# A nanobody against the helical face of a glutaredoxin

A glutamate projects from a helix of the target, a glutaredoxin from Chloroflexota, and the starting nanobody gathers its binding loops (CDR1, CDR2 and CDR3) around it. Every structure and binding effect described here is computed rather than measured.

Target sequence: MPAVSTPLPELILYARPGCHLCDEARGAIELVLADRRRRGLSVPTVVERDIEADPELHRRFLERIPVVELGTARLELATSVARLRRLLADVLDDVDAPAPV

Starting nanobody: QVQLQESGGGSVQPGGSLTLSCAASGYISSNALMGWFRQAPGKENEGVAAINLRNGRTTYADSVKGRFTISRDNAKDTVYLRMNSLKPEDTAIYYCASFLIYTTPNPEDDYWGQGTQVTVSS

Structure prediction before any mutation:
Amino acid sequence: MPAVSTPLPELILYARPGCHLCDEARGAIELVLADRRRRGLSVPTVVERDIEADPELHRRFLERIPVVELGTARLELATSVARLRRLLADVLDDVDAPAPV
Amino acid sequence: QVQLQESGGGSVQPGGSLTLSCAASGYISSNALMGWFRQAPGKENEGVAAINLRNGRTTYADSVKGRFTISRDNAKDTVYLRMNSLKPEDTAIYYCASFLIYTTPNPEDDYWGQGTQVTVSS
């Protein structure tokens, strides 16, 4: 790993029970994280937040779930493997940082 | 120690089909994610498909959705990748892998095979 020891931001998934698109997001996240482990790249911890448990989250995200946040970046309707892969690369893999290779 | 052995690779013409098999020798956790990864010449390794062994959820890279199907044999520690409507762009070495994604990452819990070549050309 590069020498920077900054803790990785958590990957936060905003979702709710019974949401088919949210299941797609869970699977896409799994594949992207497995891909990063295979490639020797950093892998953030995933935290899932149920928007039904918080009225503010419900109002904010109901029509936008599944929503993924990583650091300050956000991806709404986060069901695409390609878009999630790009999100993680953009946030975690700095082109100006020492290369992992 | 677990070893993963891929089989079923080969050469086909565009539009053809192949089924890859991944057999595990040893115990694979019921909490593992098993999947297929590929590496084409001059390209980065790419996750193709995965199956979550705990809940059976399957996931595919956008480039293979609708053409590839991952499945698991309930009676054996074997995972399959059925590849239909193959394109020259699918040419790669395909690797089977197993990961524990719901625990703190530990490289000793990650396993991958030696790879099997798939070639799609006229």

Numbering is sequential along each chain and follows no antibody scheme. Target residues are always labelled as such; all others belong to the binder.

The glutamate is target Glu30. Farther along its helix, target Ala34 and Arg37 meet CDR3, while target Asp35 and Arg38 meet the nanobody's framework. Each round makes substitutions in the baseline, the best design so far, and is compared with it.

## CDR3 and CDR2 along the helix

In round 1, predicted binding with L100A and D110N worsens sharply. In the baseline's CDR3, the Leu100 backbone hydrogen-bonds to target Arg37, and Asp110 forms a salt bridge with the same arginine. The variant cannot be placed reliably on the target. Losing the aspartate's charge is a plausible cause, but the two substitutions are not separated.

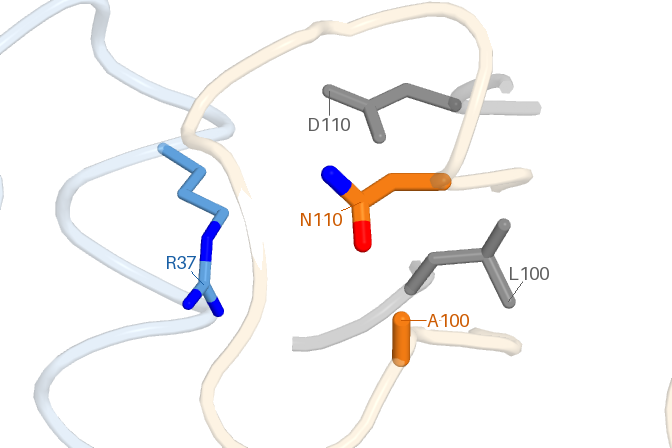
L100A and D110N beside target Arg37, with old side chains gray, new ones orange and target residues blue. In every panel, a dashed line is a polar contact in that particular model; a bond that most other predictions lack is treated as absent in the text.

Round 2 tries T59H, and if I had to sum up the prediction briefly, it'd be much worse. Thr59 in CDR2 hydrogen-bonds to the backbone of target Gly27 and rests against target Gly27 and Leu31. With histidine, no dependable complex emerges. Glycine allows a close approach, probably too close for a ring.

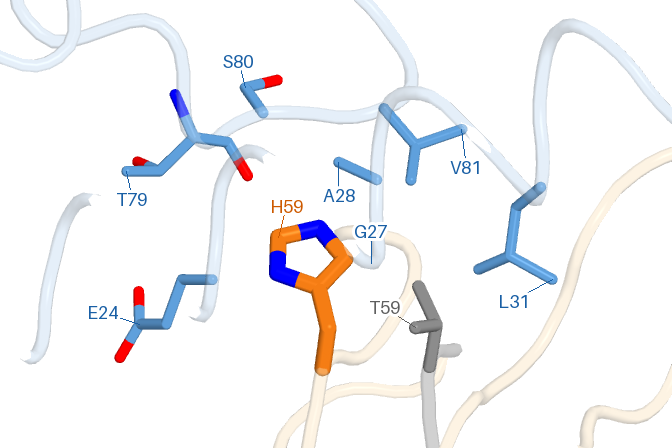
T59H among target Gly27, Ala28, Leu31 and their neighbours.

As far as predicted binding goes, T103L in round 3 is beneficial, and it joins the baseline. Neither side chain at this CDR3 position holds a steady target contact, so there is no direct explanation. Elsewhere, framework Phe37 gains packing against target Leu31 and Asn45 reaches target Arg39 and Arg85, while Arg57 leaves the like-charged target Arg26.

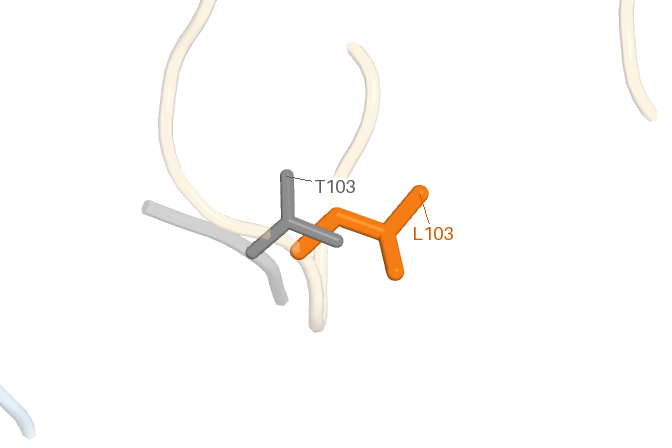
T103L, with no target residue near enough to draw.

## The loops around target Glu30 and Ala34

In round 4, modelled binding with F99N worsens greatly. Phe99 in CDR3 lies against target Ala34 and Arg37, whereas the asparagine variant has no trustworthy placement. A small polar amide is presumably a poor cover for an alanine methyl and an arginine's hydrocarbon stem.

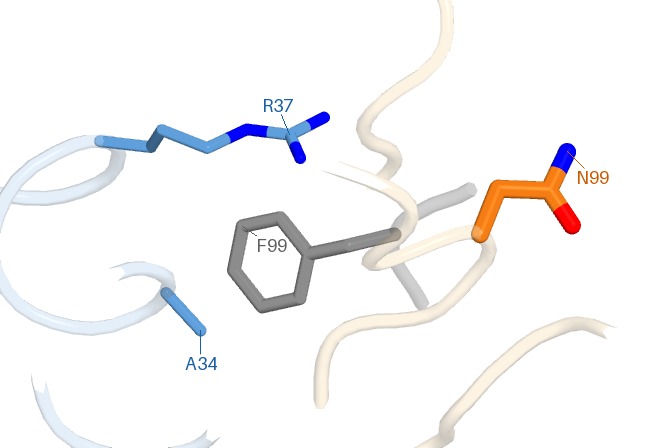
F99N, laid onto the baseline's pose, beside target Ala34 and Arg37.

Round 5 pairs R57M with Y102E, and in a word the prediction is neutral, so the baseline stays. Arg57 in CDR2 forms salt bridges with target Asp23 and Glu30; methionine keeps only the packing against target Asp23. Tyr102 in CDR3 grazes target Glu30, and glutamate loses that touch. New packing elsewhere, including Ala50 against target Leu31, may offset the losses.

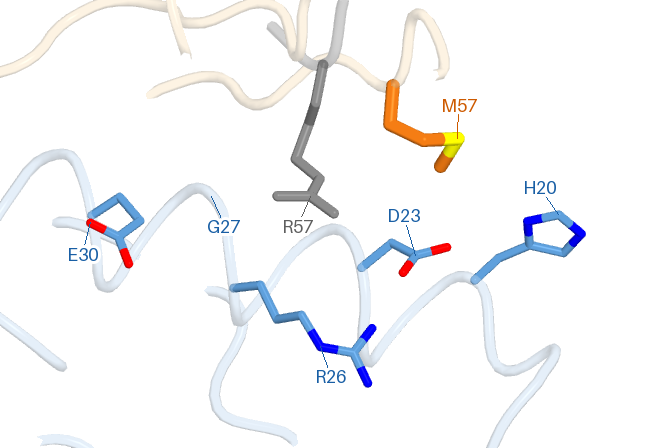
R57M near target Asp23, Arg26 and Glu30.

For computed binding, F99Y in round 6 is strongly detrimental. Tyrosine retains the ring that covers target Ala34 and Arg37, yet yields no reliable complex. Its hydroxyl may lack room or a polar partner. Together with F99N, this suggests a preference for a wholly nonpolar side chain.

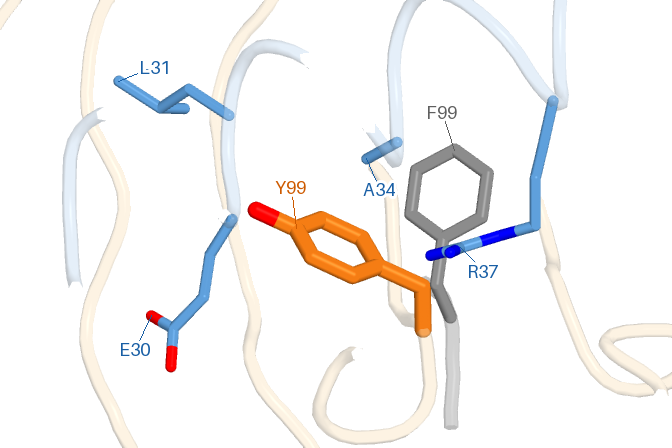
F99Y with target Glu30, Leu31, Ala34 and Arg37.

In round 7, expected binding with L33K and F99E worsens severely. Leu33 in CDR1 ordinarily leans on target Glu30, near the patch under Phe99. With both hydrophobic residues made charged, the binder finds no convincing position. The cost of stripping water from those charges may be responsible, though their shares are unknown.

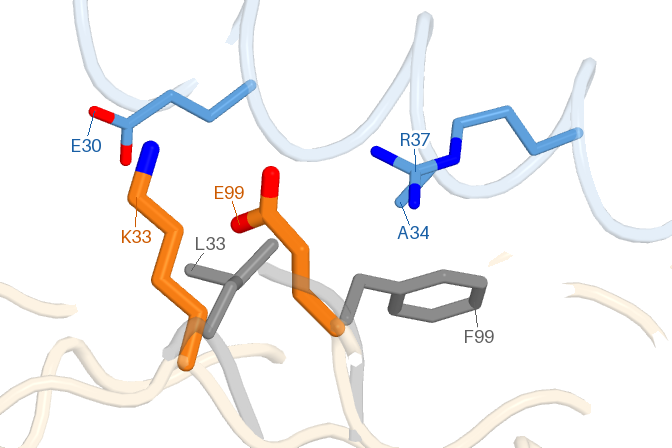
L33K and F99E, laid onto the baseline's pose, with target Glu30, Ala34 and Arg37.

Round 8 brings L33R and L100W, and my summary of the prediction is far worse. Leu33's packing against target Glu30 and Leu100's backbone bond to target Arg37 give way to an uncertain pose. Arginine near a glutamate looks attractive, but opposite charges still need suitable geometry, and either larger side chain could crowd the loops.

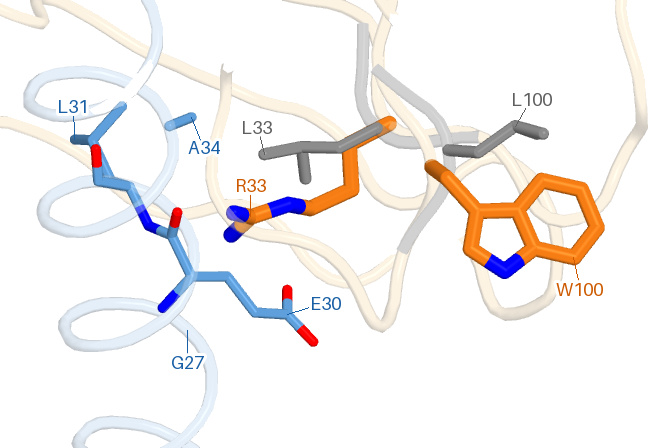
L33R and L100W, laid onto the baseline's pose, with target Gly27, Glu30, Leu31 and Ala34.

As far as modelled binding goes, N52M with D110A in round 9 is highly detrimental. The pair removes both the CDR2 hydrogen bond from Asn52 to target Glu30 and the Asp110 salt bridge to target Arg37, leaving no credible pose. As in round 1, the missing negative charge is a suspect without being isolated.

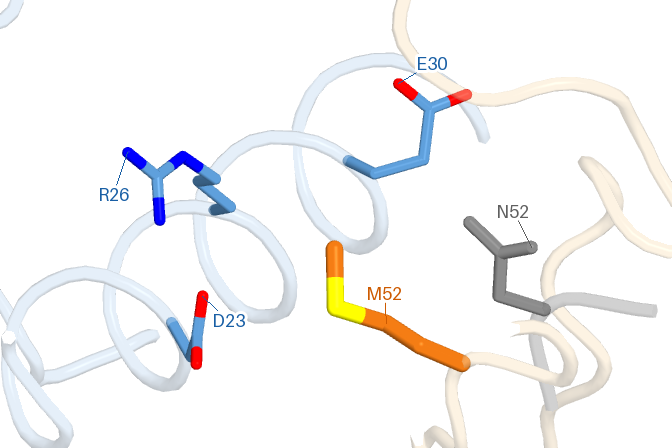
N52M near target Asp23, Arg26 and Glu30.

In round 10, predicted binding with N52S and I101T improves, and both are carried forward. Ser52 gives up the hydrogen bond to target Glu30, which CDR3 position 101 only brushes before and after. New packing appears between Ala50 and target Leu31, Phe99 and target Glu30, and Tyr102 and target Ile29, although Phe99 leaves target Arg37. Smaller side chains may let the loops settle differently, but neither substitution can claim the credit alone.

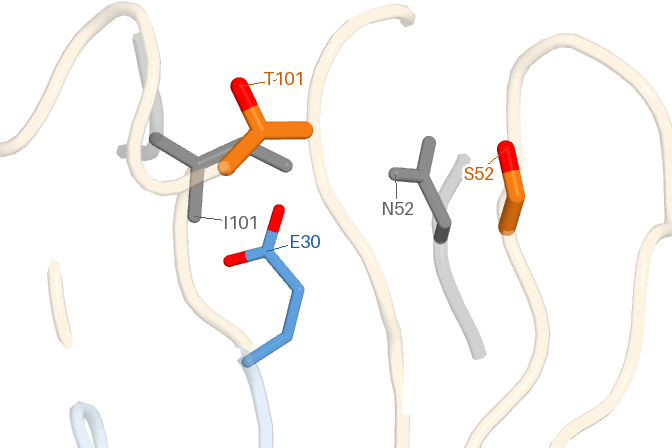
N52S and I101T beside target Glu30.

## From target Arg37 to the neighbouring strands

Round 11 combines T101I and P107L in CDR3, and my word for the computed result is neutral; neither is kept. The restored Ile101 makes a backbone hydrogen bond to target Glu30 and packs against target Leu33 and Ala34. Meanwhile Leu107 only skims target Arg37, where proline packs. Gain and loss may cancel, or both may matter little.

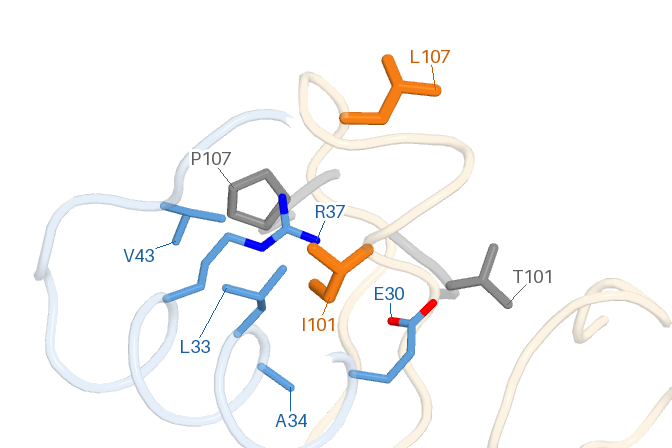
T101I and P107L with target Glu30, Leu33, Ala34 and Arg37.

For expected binding, T59Y with D110Y in round 12 is very detrimental. Thr59 fits against target Gly27, Ala28 and Leu31, and Asp110 pairs with target Arg37; the variant has no reliable fit. Crowding at position 59 would echo round 2, though losing the salt bridge could also contribute.

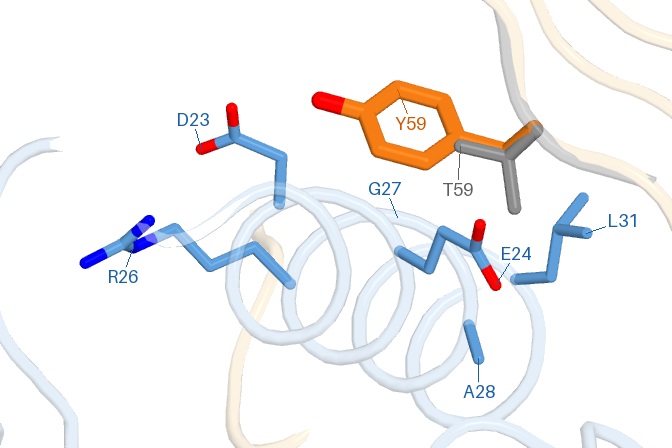
T59Y, laid onto the baseline's pose, near target Gly27, Ala28 and Leu31.

In round 13, computed binding with L33K and Y102R worsens drastically, leaving the pose unresolved. Tyr102 now lies against target Arg26, Ile29, Glu30, Leu33 and Val46, and hydrogen-bonds to target Glu48 on a strand. Arginine probably suits this partly hydrophobic niche poorly, and round 5 offers little guidance because the tyrosine is hardly engaged there. However, L33K also replaces the leucine against target Glu30 and could explain the drop itself.

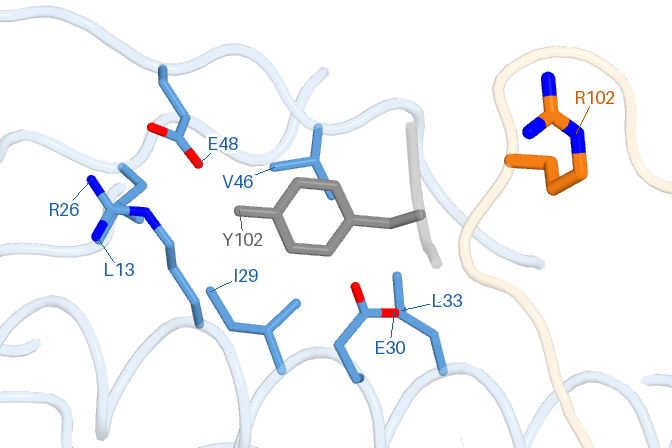
Y102R, laid onto the baseline's pose, among target Ile29, Glu30, Val46 and Glu48.

Round 14 tries L100I and P105I in CDR3, and in a word the prediction is neutral, leaving the baseline unchanged. Either isomer at position 100 makes only glancing contact with target Glu30 and Arg37, and position 105 stays unengaged. Little is apparently asked of these side chains.

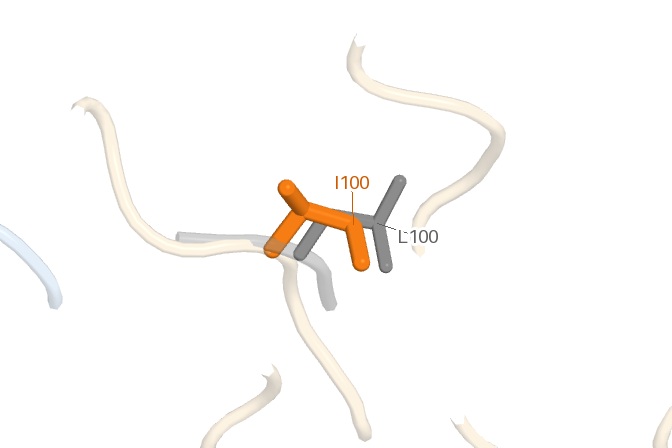
L100I, with no target residue within drawing distance.

As far as predicted binding goes, P107A in round 15 is neutral and is not kept. Alanine loses the proline's packing against target Arg37. Because the substitution comes alone, it suggests that this contact is dispensable, consistent with round 11.

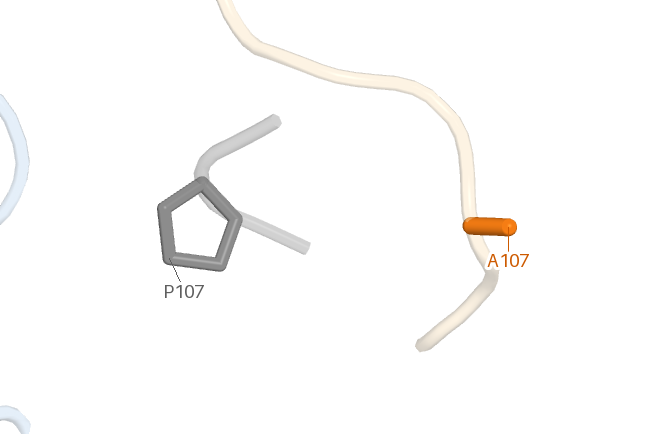
P107A, with the old binder laid onto the new pose and no target residue close enough to draw.

## CDR1 and the flanking loops

In round 16, modelled binding with L33Q and R57M worsens steeply. Leu33 covers target Glu30 and Arg57 forms a salt bridge with target Asp23, but the variant cannot be positioned with confidence. R57M is tolerated in round 5, so suspicion falls on the polar glutamine, although the baseline and accompanying substitution differ.

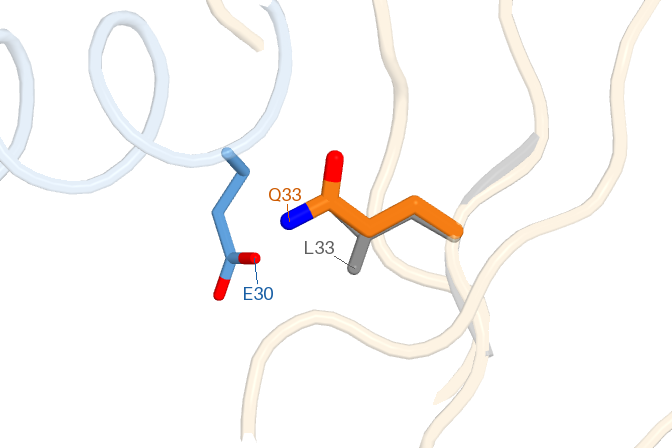
L33Q, laid onto the baseline's pose, beside target Glu30.

Round 17 makes L100S and T104N in CDR3, and if I had to sum up the prediction in a word, it'd be better. Both enter the baseline. Where Leu100 merely brushes the target, Ser100 makes a backbone hydrogen bond to target Arg37. Position 104 has no steady contact either way, and Glu44 loses its salt bridge to target Arg39. A shift in loop shape could explain the gain, and either substitution might cause it.

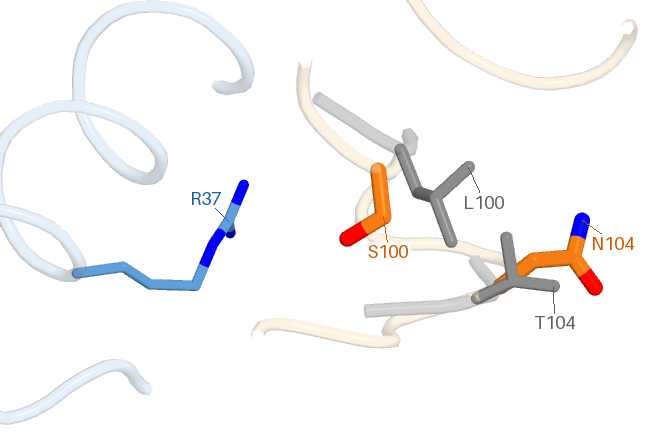
L100S and T104N with target Arg37.

For predicted binding, A32R with L33Y in round 18 is detrimental, and this CDR1 pair is dropped. Position 32 makes no lasting contact as either residue. Tyr33 keeps the packing against target Glu30 and adds target Gly27, but Ser100 and Pro107 lose their bond and packing, respectively, with target Arg37. The larger ring may nudge CDR3 aside, though Arg32 cannot be excluded.

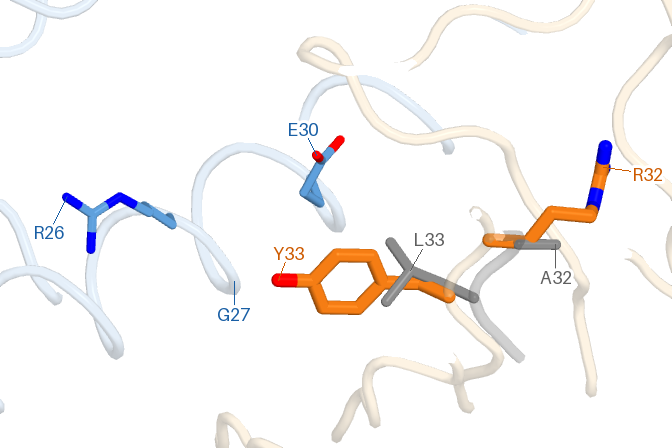
A32R and L33Y with target Arg26, Gly27 and Glu30.

## The whole interface

The best design is that of round 17, carrying N52S, L100S, I101T, T103L and T104N. It is predicted to bind far better than the start, with a confidently modelled interface.

Final nanobody: QVQLQESGGGSVQPGGSLTLSCAASGYISSNALMGWFRQAPGKENEGVAAISLRNGRTTYADSVKGRFTISRDNAKDTVYLRMNSLKPEDTAIYYCASFSTYLNPNPEDDYWGQGTQVTVSS

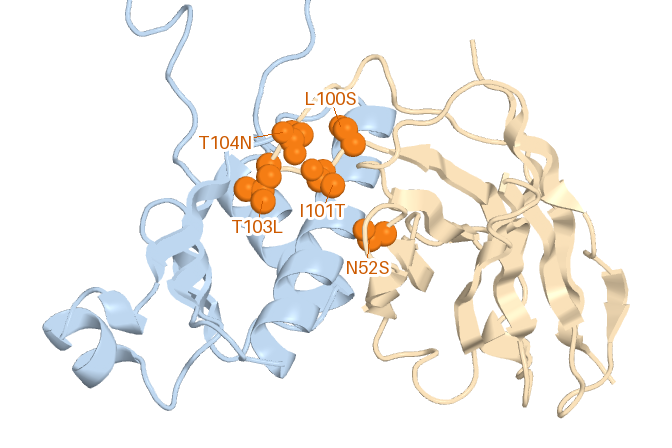
The final complex, with the target pale blue, the binder pale orange and side chains that differ from the start as orange spheres.

The predictions favor nonpolar packing around target Glu30 and Ala34, supplied by Leu33 and Phe99, and a compact Thr59 against target Gly27. They favor an aromatic Tyr102 reaching target Ile29, Val46 and Glu48, and an acidic Asp110 holding target Arg37 alongside the Ser100 backbone. The evidence is firmest for Phe99 and Thr59, which are tested singly. Framework aromatics Phe37, Tyr95 and Trp112 cover the helix from target Leu31 to Arg38, but remain untested.

The computed gains come from around this core: small polar residues at positions 52, 100 and 101, each introduced as part of a pair, and changes at 103 and 104, which have no steady target contact. The predictions argue against polar groups at position 99 and rings at 59 and, less certainly, against charged, polar or bulky replacements for Leu33 and removal of the charge at 110.